# A nanobody against an AMP-binding enzyme's C-terminal domain

A phenylalanine on a β-strand, flanked by helices and loops, marked the site. The target was an AMP-binding enzyme C-terminal domain-containing protein from a Desulfobacteraceae bacterium. All structures and changes in binding described here were computed, not measured.

Target: MKITGRLKDVIVRDGAEIYPTELEEVLYKLPEISEVQVFGFPHPERGQEIAAWIKVKEGAKLSLERVAEFAGEEMDKEIEPRYFKFVSEFPMTRSGKVQKFKLAEMAQKEYLEG

Starting nanobody: QVQLQESGGGLVQAGGSLRLSCAASGNIFSNYDFGWYRQAPGKERELVASISSGGRTNYADSVKGRFTISRDNAKNTVYLQMNSLKPEDTAVYYCAAREGVYYRDGYDPGVEYKYWGQGTQVTVSS

Numbering ran sequentially along each chain, not by an antibody scheme. The binder's CDR3 loop lay along the target strand from Y83 to F86, while CDR1 and CDR2 also met F86. Each mutant was built on and compared with the incumbent, the best design so far.

## CDR3 and the target strand

The first mutant swapped E to F at position 99 and Y to R at 103, both in CDR3. E99 had hydrogen-bonded to target S88, and Y103 had rested against target Y83 and Y111. The model said the interface weakened sharply. The binder shifted pose, with F99 on target E110 and Y111, and R103 near target R82. Lost hydrogen bonds and charge repulsion were both plausible causes.

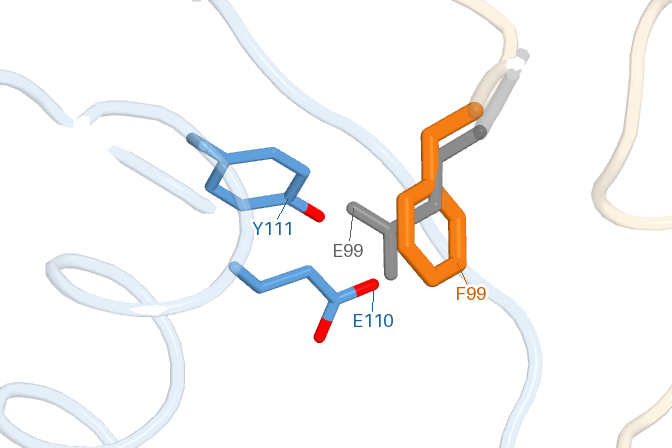
E to F at 99 beside target E110 and Y111, with the old binder overlaid on the new pose (old side chain gray, new orange, target blue). Dashes in these pictures mark polar contacts in a single prediction; only those that persist from model to model count as bonds in the text.

Next came Y to K at 32 (CDR1), G to K at 54 (CDR2), G to N at 100 and Y to D at 103. Y32 and G54 had grazed target S88 and E65, respectively. G100 had paired backbones with target F86, and Y103 had lain on the target tyrosines. The predicted outcome was a steep decline. No reliable pose emerged, and no single swap could be blamed.

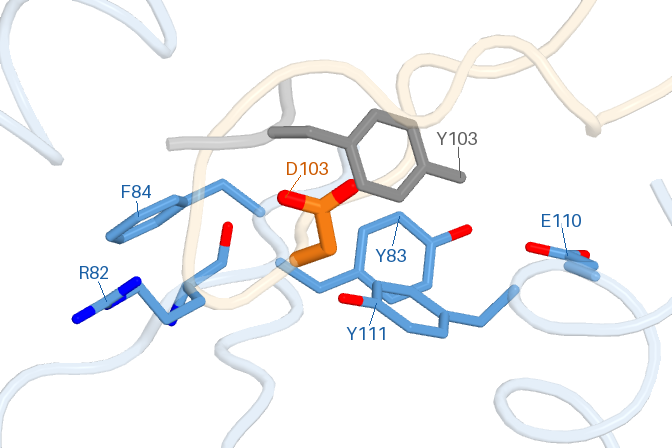
Y to D at 103, overlaid on the earlier pose near target R82, Y83 and Y111.

Binder N31 in CDR1 had leaned on target F86, and G110 in CDR3 had brushed target G114. With N to D at 31 and G to L at 110, binding was expected to weaken greatly. The binder could not be placed with confidence. A charge beside the F86 ring may have been costly, though the leucine could also have distorted CDR3.

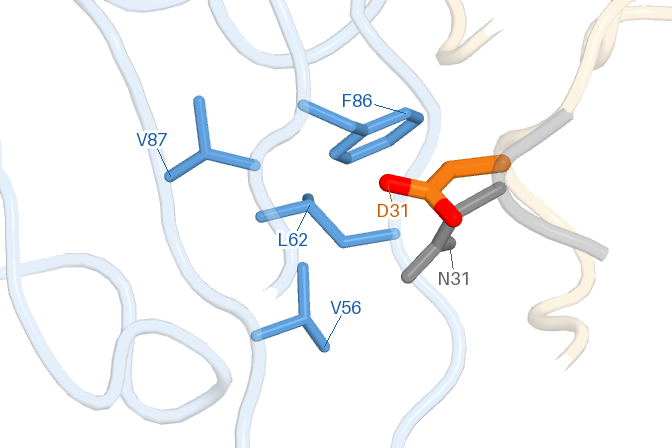
N to D at 31, overlaid on the earlier pose near target V56, L62, F86 and V87.

Another mutant carried R to N at 104 and D to N at 105. R104 had formed a salt bridge with target E80, hydrogen-bonded to the backbone of target A68 and paired backbones with target R82. D105 had salt-bridged to R82. In the model, this was a poorer binder. N104 kept the pairing and bonded to the backbone of target P81, but the salt bridges vanished, probably explaining the drop.

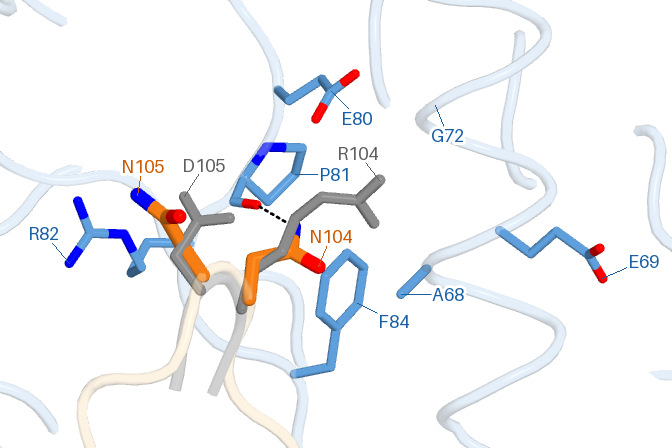
R to N at 104 and D to N at 105, with target A68, E80, P81 and R82.

G to S at 100 altered the glycine paired with target F86, and E to I at 112 replaced a CDR3 residue that skimmed target G114. The model said the interface became much weaker. It found no dependable pose. Glycine fits where other residues cannot, so even serine may have crowded the pairing, although the isoleucine's effect was not separated.

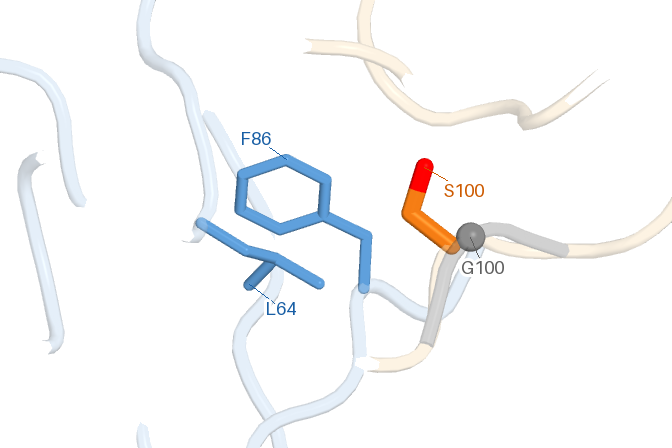
G to S at 100, with target L64 and F86.

Two CDR3 swaps followed: Y to F at 103, against target Y83 and Y111, and G to V at 110, just touching target G114. Predicted binding was essentially unchanged, and the incumbent stayed. F103 lay on the same tyrosines, suggesting that the hydroxyl had contributed little. V110 made only glancing contact.

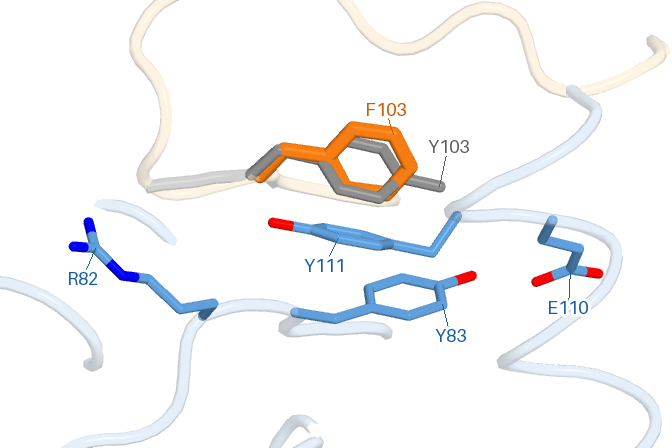
Y to F at 103, with target R82, Y83, E110 and Y111.

Y to N at 103 removed the ring from the target tyrosines, while R to E at 104 reversed the charge facing target E80. With both applied, binding was expected to fall steeply. N103 had no stable partner, and E104 merely grazed target K77. An acid was probably a poor match for E80 and the backbone carbonyls that had suited arginine.

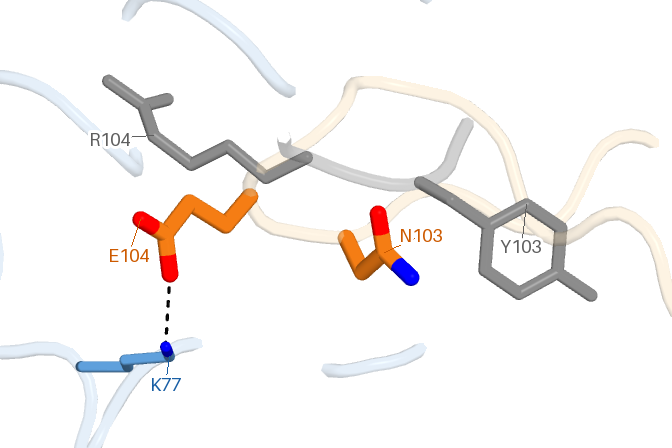
R to E at 104 and Y to N at 103 near target K77, with the old binder overlaid on the new pose.

## CDR1, CDR2 and the surroundings of F86

In CDR2, the swaps were S to I at 52, which had brushed target E65, and S to A at 53, which had sat against target F86. This mutant behaved in the model as a much poorer binder. I52 still brushed E65, while A53 drew back from F86. Losing hydroxyls near a glutamate may have mattered, but the contacts did not explain so large a drop.

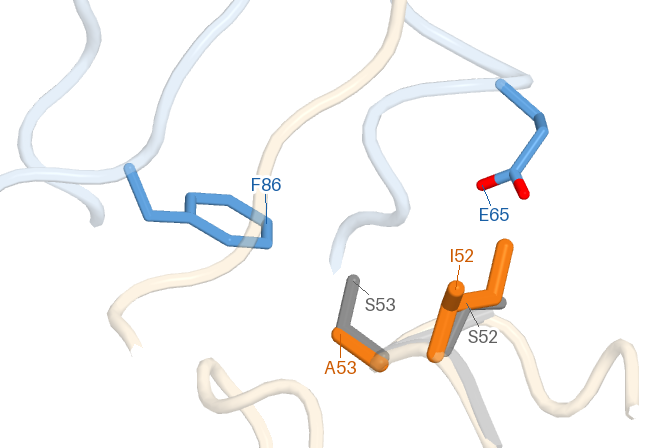
S to A at 53 and S to I at 52, with target E65 and F86.

One mutant combined S to L at 30, Y to F at 32, Y to A at 103 and D to Y at 105. S30 had lacked a steady partner and Y32 had grazed target S88. Y103 had touched both target tyrosines, and D105 had salt-bridged to target R82. The model said the interface weakened. Neither CDR1 replacement engaged the target, and A103 kept only Y83. Y105 reached target K77 and hydrogen-bonded to E80, apparently too little compensation.

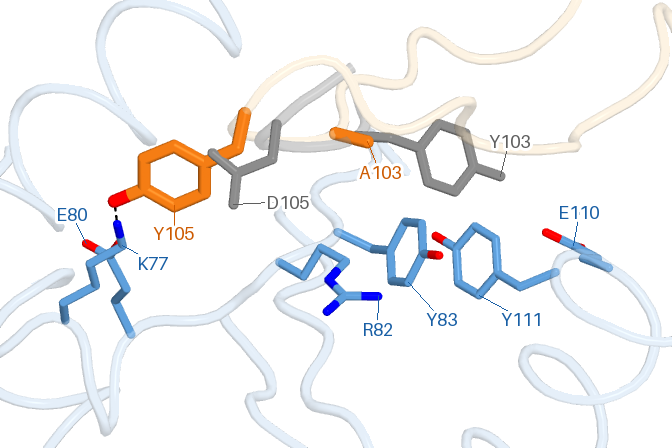
Y to A at 103 and D to Y at 105, with target K77, E80, R82, Y83 and Y111.

CDR1 then received I to N at 28, previously without steady contact, and N to T at 31, against target F86. The predicted outcome was an improvement, and this became the incumbent. N28 remained free and T31 stayed on F86. Farther away, binder Y103 hydrogen-bonded to target Y83, and binder R104 to the backbone of target P81. The gain may have come from a subtle reseating.

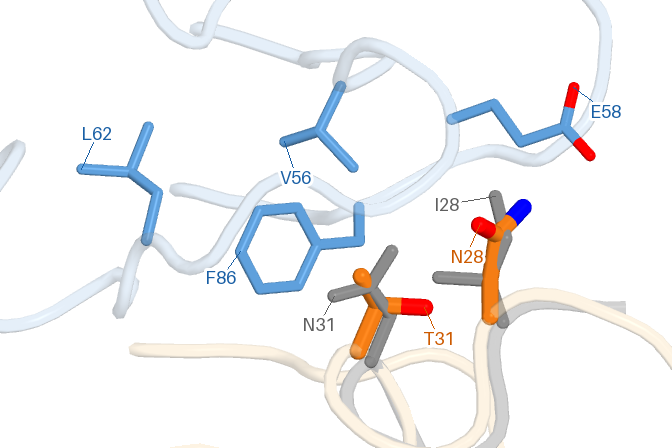
N to T at 31 and I to N at 28, with target V56, E58, L62 and F86.

S to T at 53 changed another neighbour of target F86. It came with Y to D at 103, whose ring had touched target Y83 and Y111 and hydrogen-bonded to Y83. Binding was expected to strengthen, and both swaps were carried forward. T53 nestled against target S63 and F86, hydrogen-bonding to E65 and the L64 backbone. D103 salt-bridged to target R82. Threonine's methyl and hydroxyl seemed suited to this mixed surface, though either swap could have driven the gain.

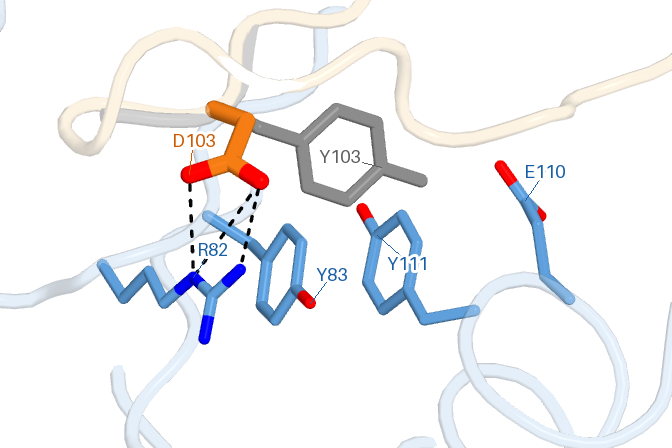
Y to D at 103, with target R82, Y83, E110 and Y111.

Binder T31 now touched target V56 and F86, and T53 held its new hydrogen bonds. The mutant with T to R at 31 and T to L at 53 was modelled as a far weaker binder. No credible pose was found. Leucine could not make those bonds, and arginine may have fitted the nonpolar patch badly.

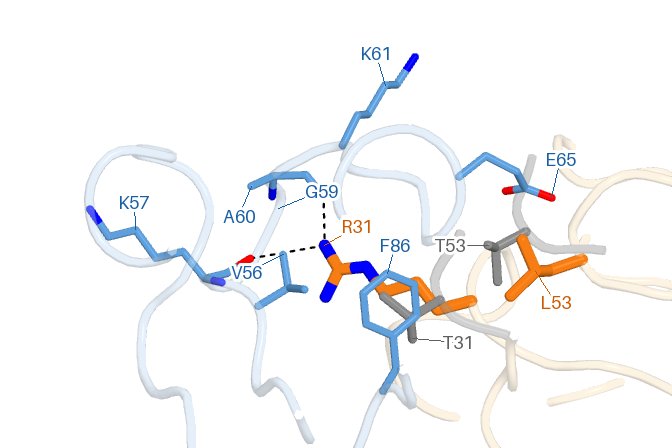
T to R at 31 and T to L at 53, with target V56, A60, E65 and F86.

The same threonines flanking target F86 were swapped again, T to H at 31 and T to S at 53. The model said the interface weakened. H31 kept V56 and F86, but S53 scarcely reached F86 and lost the hydrogen bonds. Neighbouring binder residues S30 and G54 also lost bonds to the target. Threonine's methyl may have helped hold CDR2 in place.

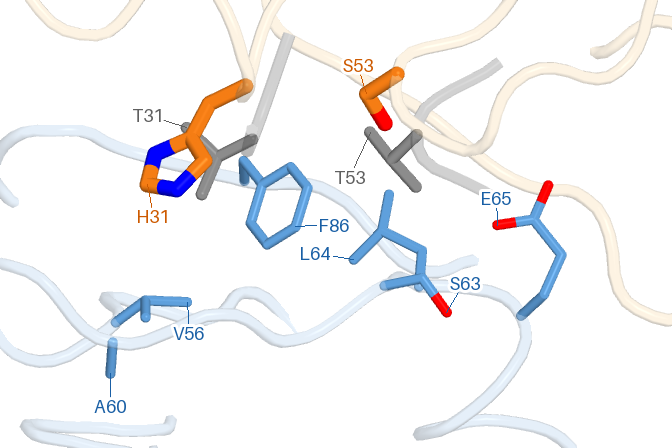
T to S at 53 and T to H at 31, with target V56, S63, L64, E65 and F86.

## The flanking helices and loops

R to S at 56 replaced a CDR2 residue grazing target E65. Y to H at 102 replaced a CDR3 ring lying on target L64, E65, A68 and F84. The predicted outcome was no real change, so neither was kept. S56 still grazed E65. H102 lost A68 but retained the rest, including backbone pairing with F84, suggesting that a smaller ring could serve.

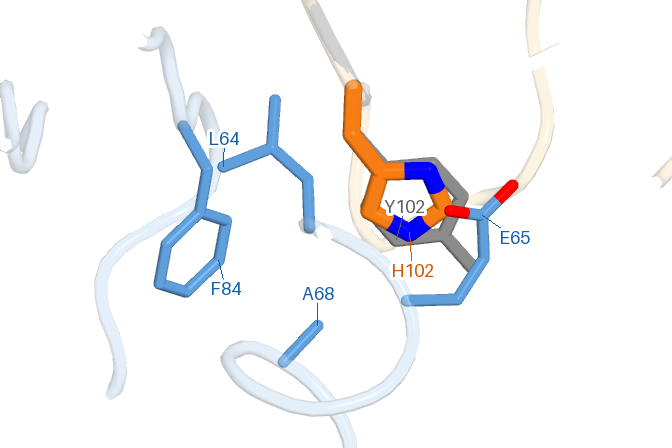
Y to H at 102, with target L64, E65, A68 and F84.

The next swaps were T to M at 31, D to N at 103, Y to P at 107 and K to D at 114. T31 had touched target V56 and F86, and D103 had salt-bridged to target R82. In CDR3, Y107 had brushed R82 and K114 had no steady partner. Together they were expected to strengthen binding, and all entered the incumbent. M31 lay on target F86 and V87, and N103 hydrogen-bonded to target Y111. Neither P107 nor D114 made steady contact, but binder V101 and P109 settled on target Y83. Better nonpolar packing plausibly helped, with no swap isolated.

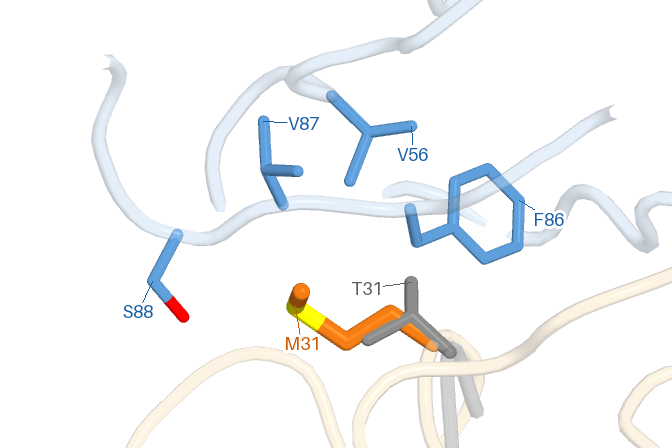
T to M at 31, with target V56, F86, V87 and S88.

Binder S30 had hydrogen-bonded to the backbone of target A60, and R104 still engaged target A68, E80 and R82. With S to A at 30 and R to Y at 104, the mutant behaved as a much weaker binder in the model. A30 lost contact. Y104 kept the backbone pairing and lay on A68 and E80, but lacked the salt bridge and the A68 hydrogen bond. Packing apparently could not replace these polar links.

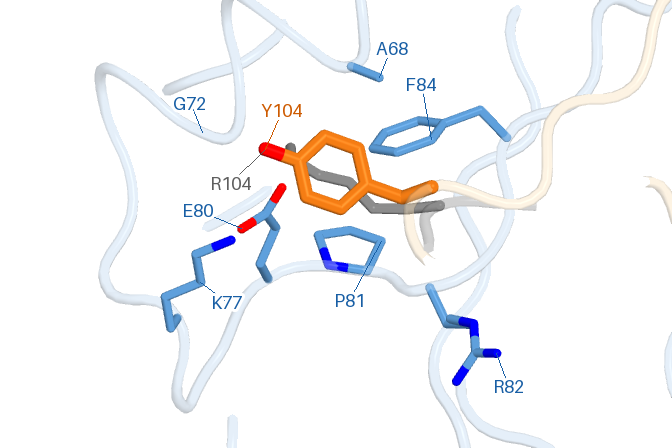
R to Y at 104, with target A68, E80, P81 and R82.

A further mutant carried N to D at 28, T to K at 53, E to K at 99 and G to W at 100. The old residues had hydrogen-bonded, respectively, to target G59, to L64 and E65, to S88, and to F86. The model said the interface weakened drastically. No trustworthy pose remained, perhaps because so many anchors changed at once.

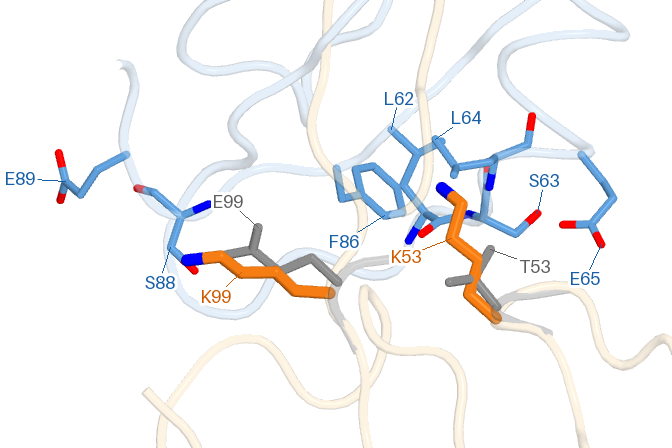
T to K at 53 and E to K at 99, overlaid on the earlier pose near target L64, E65, F86 and S88.

## What the target wanted

The best design carried N28, M31, T53, N103, P107 and D114. It was predicted to bind far better than the start, with a confidently modelled interface.

Best design: QVQLQESGGGLVQAGGSLRLSCAASGNNFSMYDFGWYRQAPGKERELVASISTGGRTNYADSVKGRFTISRDNAKNTVYLQMNSLKPEDTAVYYCAAREGVYNRDGPDPGVEYDYWGQGTQVTVSS

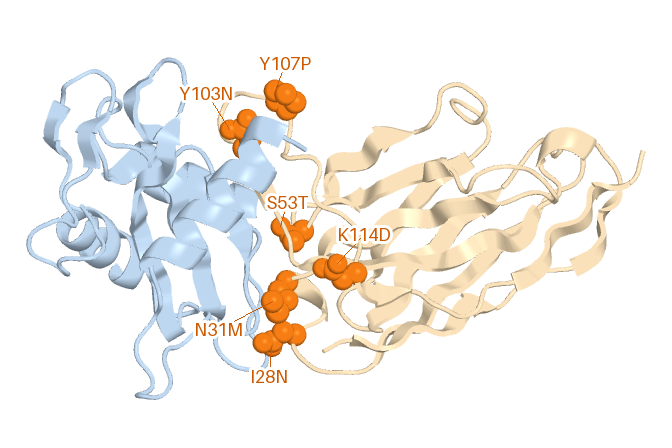
The whole final complex, target pale blue and binder pale orange, with side chains that differ from the start as orange spheres.

The predictions favored a CDR3 paired with the target backbone at R82, F84 and F86. That meant glycine at binder position 100, a ring at 102 and arginine at 104 facing target E80, with E99 bonding to target S88. Around target F86, they favored methionine or threonine at binder 31 and threonine at 53. Small polar residues at 28 and 30 reached the backbone of target G59 and A60. Position 103 depended on context, since aspartate and asparagine each appeared in both improved and weakened mutants.

The predictions argued against charge at 31, replacing T53, and giving up E99, G100 or R104. Because swaps always came in combination, each of these preferences remained an inference.